The starting design is an antibody Fv that sits across helices and adjoining loops of its target, a HigA family addiction module antidote protein from Rickettsia.

Starting design: VH: QVQLQESGPGLVKPSETLSLTCTVSGFLSPGSQFHWVRQAPGKGLEWLGVIPVIGVTYYNTPFTSRLTISVDTSKNQFSLKLSSVTAADTAVYYCARSEGEPLGHWGQGTLVTVSS VL: EIVLTQSPDFQSVTPKEKVTITCRASQSIGSYLHWYQQKPDQSPKLLIKHASTLVSGIPSRFSGSGSGTDFTLTINSLEAEDAATYYCQQAYELPLTFGQGTKLEIK

Target: MEPMGISQSKLARDIDVPVTRINNIIKHHRSISPDTALRLGKYFNINPRWWMNMQNQYDLELAEDEGWKITEDRIRTFSMAS

A model of the two together, with the target as the first chain:
Amino acid sequence: MEPMGISQSKLARDIDVPVTRINNIIKHHRSISPDTALRLGKYFNINPRWWMNMQNQYDLELAEDEGWKITEDRIRTFSMAS
Amino acid sequence: QVQLQESGPGLVKPSETLSLTCTVSGFLSPGSQFHWVRQAPGKGLEWLGVIPVIGVTYYNTPFTSRLTISVDTSKNQFSLKLSSVTAADTAVYYCARSEGEPLGHWGQGTLVTVSS
Amino acid sequence: EIVLTQSPDFQSVTPKEKVTITCRASQSIGSYLHWYQQKPDQSPKLLIKHASTLVSGIPSRFSGSGSGTDFTLTINSLEAEDAATYYCQQAYELPLTFGQGTKLEIK
């Protein structure tokens, strides 16, 4: 992060969030929220939807890895009467 | 000035893992994202995935089970590994850097042929 | 995922004439559309970003327009060096997608 000339403290000030939010995201203790995605998107001039797409794929894959194959068999599929 | 250069073997056997490295000269911005894009001979461009500085890697849907993109910040390198390759994976592989959303800088590409 | 459809797939053109290439998105993408030029055996090169912004160093004969679902790349006075394949690309959401390409040749 800081090899790019922007410290976590500077980033936090510039997007108006606590520095702990930045640190937790970088260390993977906290997911990127829509609020954070909007702030980063404005700051870096990047479509904030990209961060939400990344987070969505990661969260779904993690949930699938954490036991979905076992749970899946207990879930019925919705069907409509013809 | 950002420059990207792909490197790796040009020939890979079917069922093995294709492994490429992109060496980046210049400095990483927190807003930078690094992409892999491929192009089969005579075909269009196919986006494979992205590794951002802030956030998590995203893989294009057909590749989620076979593709790994990683970064080694100590060497200014990011890598592609594509497992279980077939002839359909024969392509020129490009690394690219997005500046905002557009892919503003591209490597020169490296042809990888999958052949017995 | 968002499908981009370019028209035409191929066009043989006379130097000095105006060329128009279209890109249609399967859903509204605002102005998150970029255009690339790829000459034979070369990497793609960014021409136009965000539908209409000309990239520094690209000749002014290139222009882009559109928003939403319908986008156009225009070359106002074609030069021989413009013979290439042109791709549109959406950046509205991941996964990023490209149009199928439009190949321009010189008559």

Binder residues carry H: (heavy chain) or L: (light chain), target residues have no prefix, and numbering is sequential along each chain. Both chains gather around the target's Trp50. CDR-H2 lies against Met54 and its neighbours, while the light chain meets Asn47, Arg49 and Asn53. All structures and binding effects here are computed and would need testing in the laboratory.

## Mutant 1

Problem: H:Gly31, in CDR-H1, only grazes Phe44 and Ile46. How is binding affected by H:p.Gly31Ile?

Solution: Very negatively, in the prediction, and no reliable bound arrangement emerges. A bulky, branched side chain may not fit here.

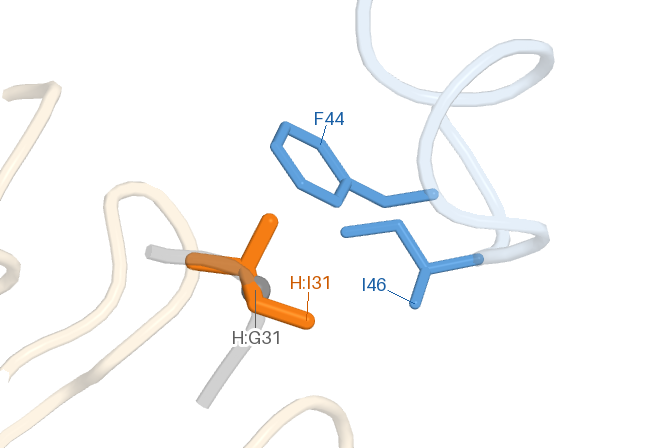
H:p.Gly31Ile near Phe44 and Ile46, with the old side chain gray, the new one orange and target residues blue. The close-ups each come from a single predicted structure, whose polar contacts are dashed; some don't hold up in repeat predictions, and the text doesn't count them.

## Mutant 2

Problem: H:Phe34, in CDR-H1, has no consistent target contact. Following H:p.Phe34Tyr, how does the binder compare with the running best?

Solution: It is predicted to bind comparably, and phenylalanine stays. Tyrosine finds no lasting partner either, so its hydroxyl seems to add nothing. Elsewhere, H:Ile54 loses contact with Leu40.

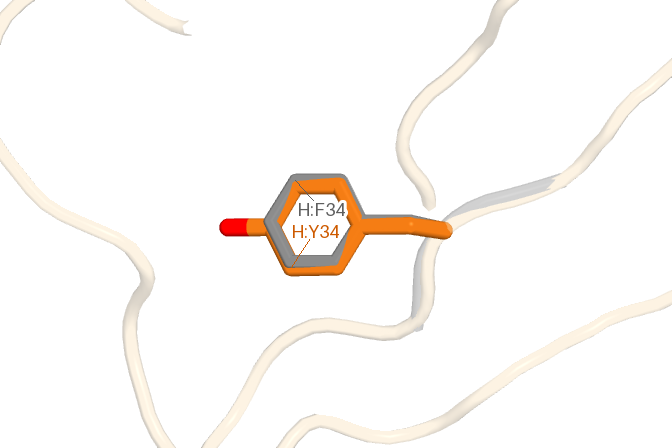
H:p.Phe34Tyr, with the old binder laid onto the new pose and no target residue near enough to draw.

## Mutant 3

Problem: L:Tyr32, in CDR-L1, rests against the target's loop residue Asn47. Should we expect L:p.Tyr32Ser to leave binding intact, or change it?

Solution: Expect a large change for the worse, with no convincing pose. Serine is probably too short to replace the ring's broad surface against Asn47.

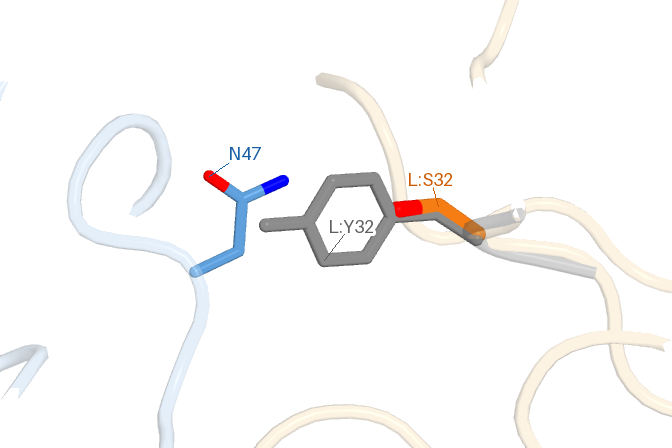
L:p.Tyr32Ser beside Asn47, with the mutant laid onto the earlier pose.

## Mutant 4

Problem: H:Pro52, in CDR-H2, lies against Met54. Does H:p.Pro52Tyr improve recognition of the target?

Solution: No, predicted recognition worsens greatly, and the binder's placement becomes uncertain. Tyrosine likely crowds a space suited to compact proline, whose rigidity may also shape the loop.

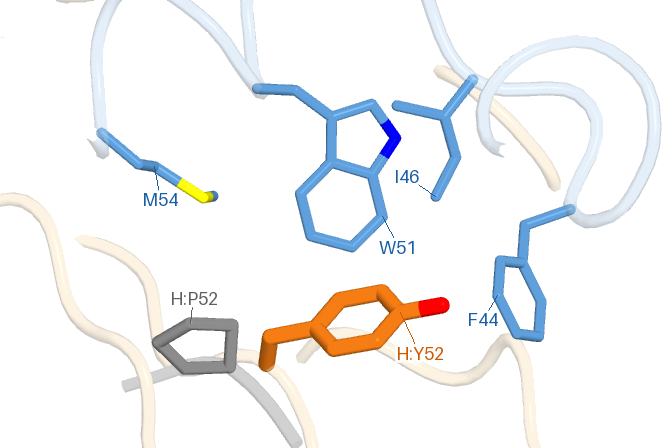
H:p.Pro52Tyr with Phe44, Ile46, Trp51 and Met54.

## Mutant 5

Problem: H:Gly100, in CDR-H3, brushes Asn45, Ile46 and Trp50. Is H:p.Gly100Asp a gain, a loss or a wash?

Solution: A large predicted loss, without a dependable model of the complex. Aspartate may force a charge into a tight space, or the loop may need glycine's backbone freedom.

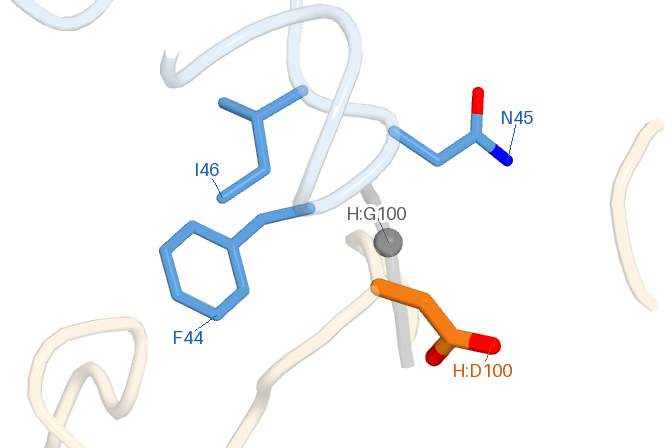
H:p.Gly100Asp with Phe44, Asn45 and Ile46.

## Mutant 6

Problem: L:Leu96, in CDR-L3, presses against Trp50. Would L:p.Leu96Phe disrupt binding?

Solution: Yes, predicted binding weakens. Phenylalanine still meets Trp50, but H:His35 loses Trp50, H:Ile54 loses Leu40, and H:Glu101 no longer packs against Asn47. The larger ring probably unsettles the fit around the tryptophan.

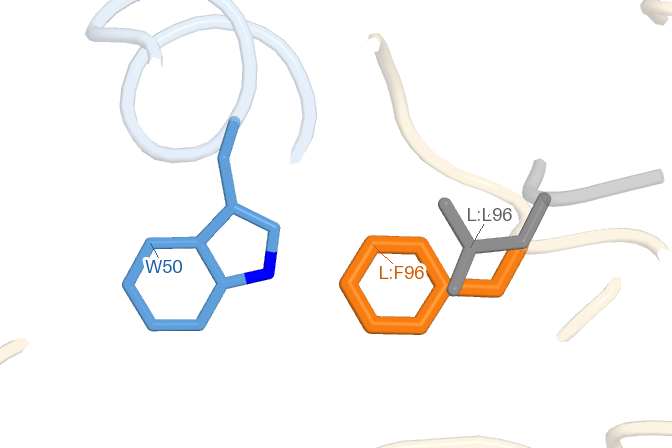
L:p.Leu96Phe beside Trp50.

## Mutant 7

Problem: H:Pro30, in CDR-H1, contacts Ile6 and Phe44. How is binding affected by H:p.Pro30Asn?

Solution: Positively, by prediction, and this becomes the running best. Asparagine keeps Ile6 but not Phe44. H:Ile54 gains Ile25, while H:Glu101 stops packing against Asn47. The local contacts do not explain the gain, though removing proline may let the loops settle differently.

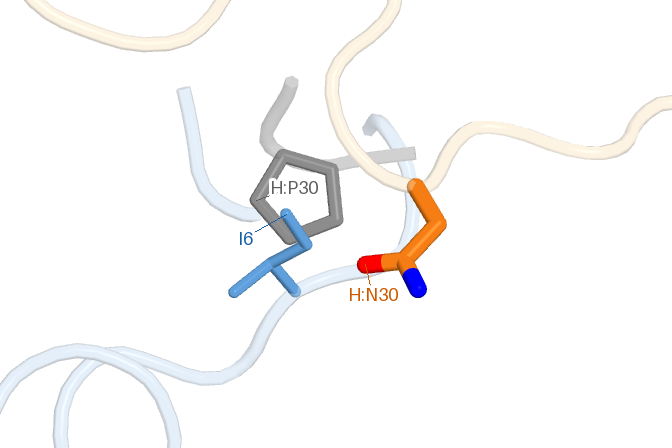
H:p.Pro30Asn beside Ile6, with the old binder laid onto the new pose.

## Mutant 8

Problem: H:Tyr58, in CDR-H2, spans the helical residues Asn53, Met54 and Gln57. Following H:p.Tyr58Gln, how does the binder compare with the running best?

Solution: It is predicted to bind far worse and cannot be placed reliably. Flexible glutamine presumably cannot reproduce tyrosine's flat fit along the helix.

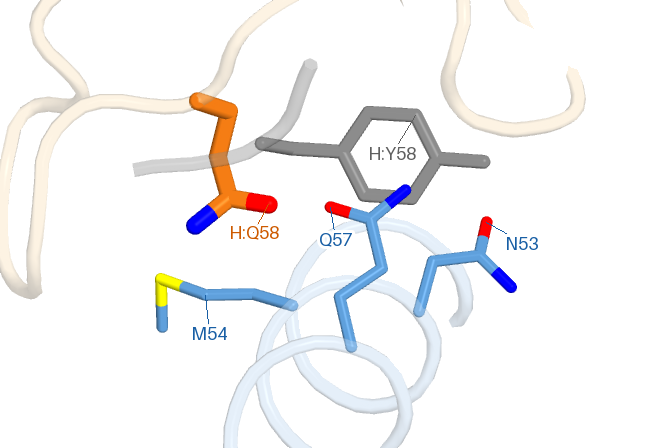
H:p.Tyr58Gln with Asn53, Met54 and Gln57.

## Mutant 9

Problem: The ring of H:Tyr58 covers Asn53, Met54 and Gln57. Should we expect H:p.Tyr58His to preserve binding, or change it?

Solution: Expect it to become much worse, again with no trustworthy pose. Histidine is smaller and more polar, which suggests that an aromatic ring alone is insufficient.

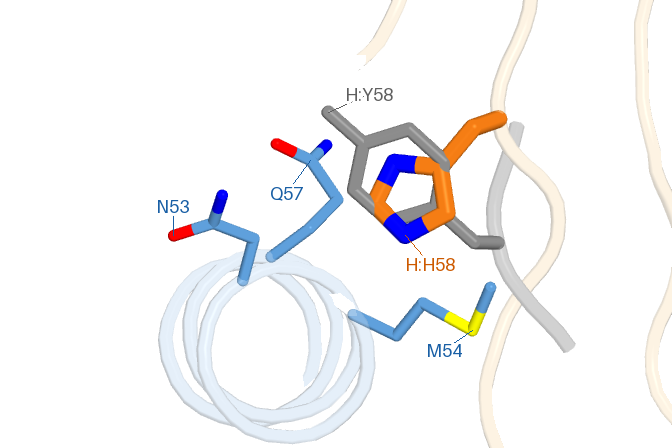
H:p.Tyr58His with Asn53, Met54 and Gln57.

## Mutant 10

Problem: L:Tyr92, in CDR-L3, leans on Arg49 and hydrogen-bonds to it, while its backbone bonds to Asn47. Does L:p.Tyr92Phe improve recognition?

Solution: No, predicted recognition is about the same, and tyrosine stays. Phenylalanine keeps the packing and the backbone bond, and H:Val53 picks up Met1. The lost hydrogen bond to Arg49 appears to matter little.

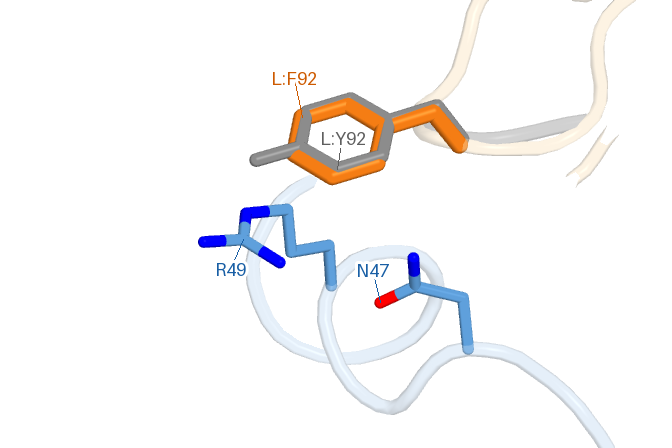
L:p.Tyr92Phe with Asn47 and Arg49.

## Mutant 11

Problem: In the running best, H:Gly31 just skims Phe44. Is H:p.Gly31Pro a gain, a loss or a wash?

Solution: A predicted gain, which is carried forward. Proline nestles against Met4, Ile6 and Phe44, and H:Val53 and H:Ile54 now pack against Trp51. H:Asn30 releases Ile6, and H:Ile54 loses its backbone hydrogen bond to Trp51. The compact ring may fill this hydrophobic patch where isoleucine could not, although isoleucine was tested beside H:Pro30 rather than H:Asn30.

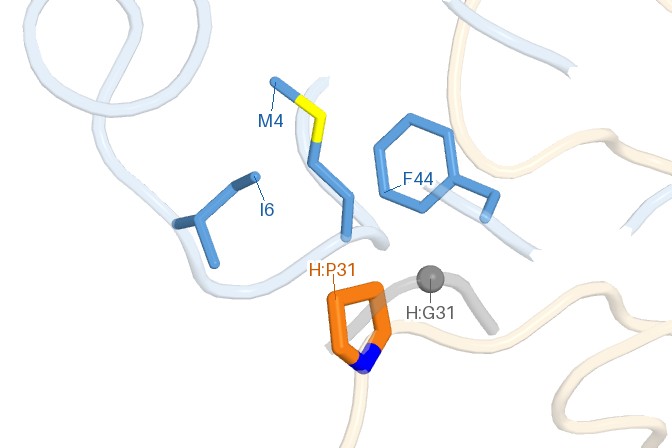
H:p.Gly31Pro with Met4, Ile6 and Phe44.

## Mutant 12

Problem: H:Glu101, in CDR-H3, touches Ile46 and Trp50 and hydrogen-bonds to the backbone of Asn47. Would H:p.Glu101Asp disrupt binding?

Solution: No, it enhances predicted binding and joins the running best. Aspartate retains only Trp50. H:Ile54 reaches Ile22 and regains its backbone bond to Trp51, while H:Gln33 loses Ile46 and H:Val53 loses Trp51. A shorter side chain with the same charge may allow CDR-H2 to seat better.

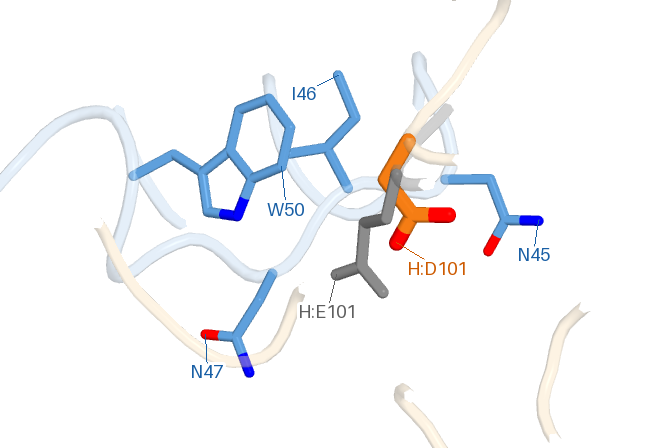
H:p.Glu101Asp with Asn45, Ile46, Asn47 and Trp50.

## Mutant 13

Problem: H:Phe34 now rests against Met4. How is binding affected by H:p.Phe34Tyr in this setting?

Solution: Predicted binding hardly changes, and phenylalanine again stays. Tyrosine makes no persistent contact, while the framework residue H:Thr73 meets Pro3. The ring's contact with Met4 therefore seems to contribute little.

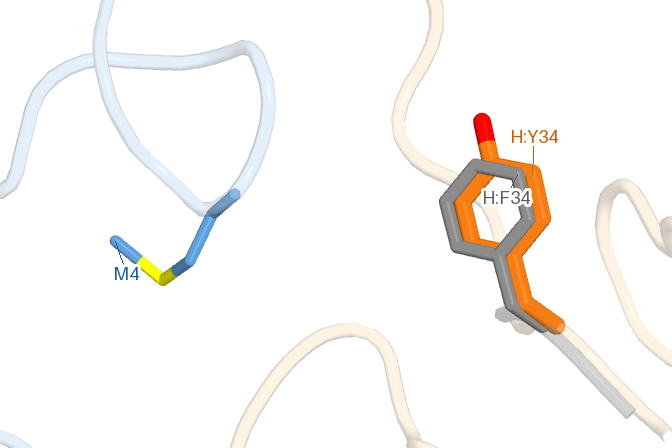
H:p.Phe34Tyr beside Met4.

## Mutant 14

Problem: H:Asp101 sits against Trp50. Following H:p.Asp101Tyr, how does the binder compare with the running best?

Solution: Its computed binding is far worse, and no credible pose is found. Together with aspartate's advantage over glutamate, this suggests limited room, though losing the negative charge may also matter.

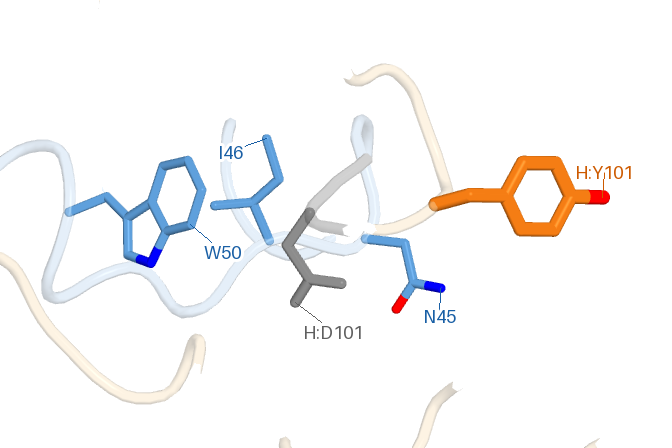
H:p.Asp101Tyr with Asn45, Ile46 and Trp50, the mutant laid onto the earlier pose.

## Mutant 15

Problem: H:Tyr58 still lies across Asn53, Met54 and Gln57. Should we expect H:p.Tyr58Trp to leave binding intact, or change it?

Solution: Expect a steep decline, even though tryptophan keeps those contacts and adds a hydrogen bond to the backbone of Asn53. H:Val24 gains Met4, H:Pro52 gains Trp51, and H:Pro31 trades Ile6 for Tyr43, while H:Ile54 loses Ile22 and Ile25. The larger ring may shift the binder and draw H:Ile54 away from its hydrophobic partners.

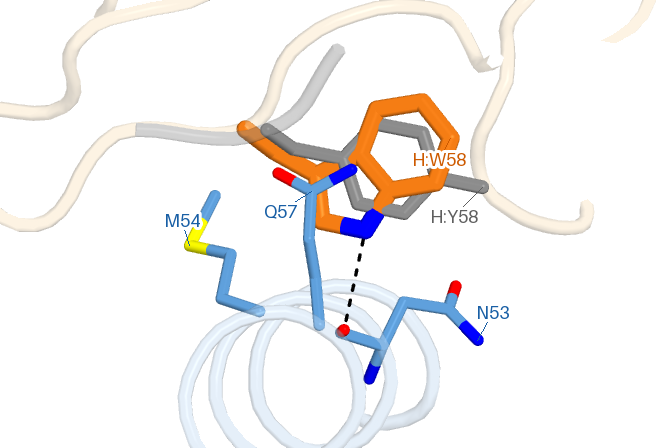
H:p.Tyr58Trp with Asn53, Met54 and Gln57.

## Mutant 16

Problem: L:Leu94, in CDR-L3, fits against Trp50, Asn53 and Met54, and its backbone hydrogen-bonds to Asn53. Is L:p.Leu94Ala a gain, a loss or a wash?

Solution: A large predicted loss. Alanine reaches only Trp50. H:Gln33 and H:Trp47 gain contact with that tryptophan, the former also by a hydrogen bond, but H:Asp101 and the backbone of L:Ala91 let go of it, and H:Val56 loses Met54. Shortening leucine probably leaves a gap that this rearrangement cannot fill.

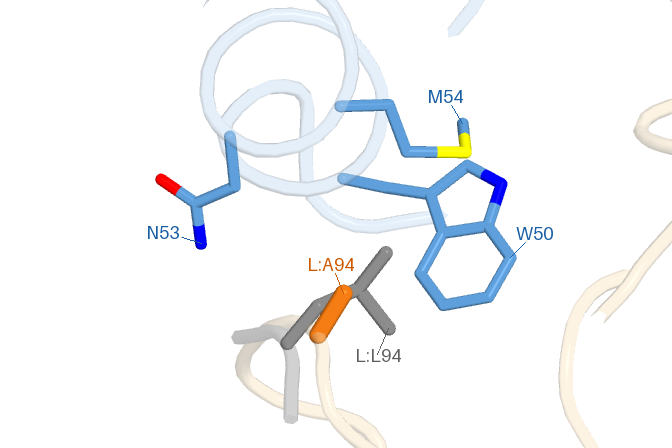
L:p.Leu94Ala with Trp50, Asn53 and Met54.

## The final design

The overall best is H:p.Pro30Asn + H:p.Gly31Pro + H:p.Glu101Asp. It is predicted to bind far better than the start, and its interface is modelled with confidence.

Final design: VH: QVQLQESGPGLVKPSETLSLTCTVSGFLSNPSQFHWVRQAPGKGLEWLGVIPVIGVTYYNTPFTSRLTISVDTSKNQFSLKLSSVTAADTAVYYCARSEGDPLGHWGQGTLVTVSS VL: EIVLTQSPDFQSVTPKEKVTITCRASQSIGSYLHWYQQKPDQSPKLLIKHASTLVSGIPSRFSGSGSGTDFTLTINSLEAEDAATYYCQQAYELPLTFGQGTKLEIK

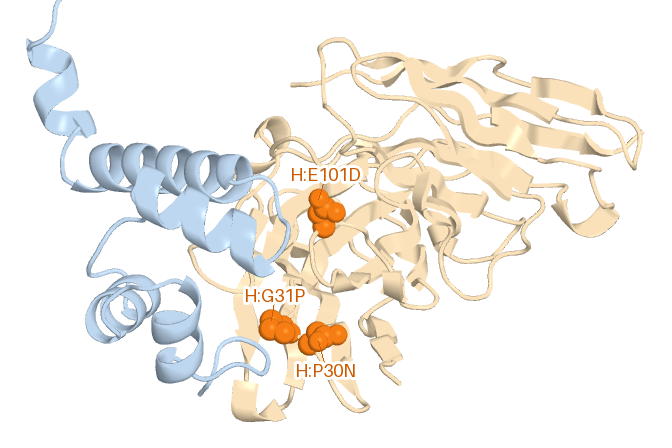
The final complex, with the target pale blue, the binder pale orange and side chains that differ from the start as orange spheres.

## What the target wants

The predictions favor a closely fitted collar around Trp50, made of H:His35, a short acidic side chain at H:101, and leucines at L:94 and L:96. The backbone of CDR-L3 adds hydrogen bonds to Asn47, Trp50 and Asn53. Tyrosine is preferred at L:32 against Asn47, whereas either tyrosine or phenylalanine serves at L:92 against Arg49.

Around Met54, they favor proline at H:52 and tyrosine at H:58. Near Ile6 and Phe44, they favor proline at H:31 following asparagine at H:30. H:Ile54 lies among Ile22, Ile25, Ile26, Leu40 and Trp51 and looks like a hydrophobic anchor, though no mutation tests it directly.

The predictions argue against large rings at H:52, H:101 and L:96, isoleucine at H:31, aspartate in place of H:Gly100, and small side chains at L:32 or L:94. They also disfavor glutamine, histidine and tryptophan at H:58. Overall, side chains of the appropriate size and shape appear to matter more than extra hydrogen bonds.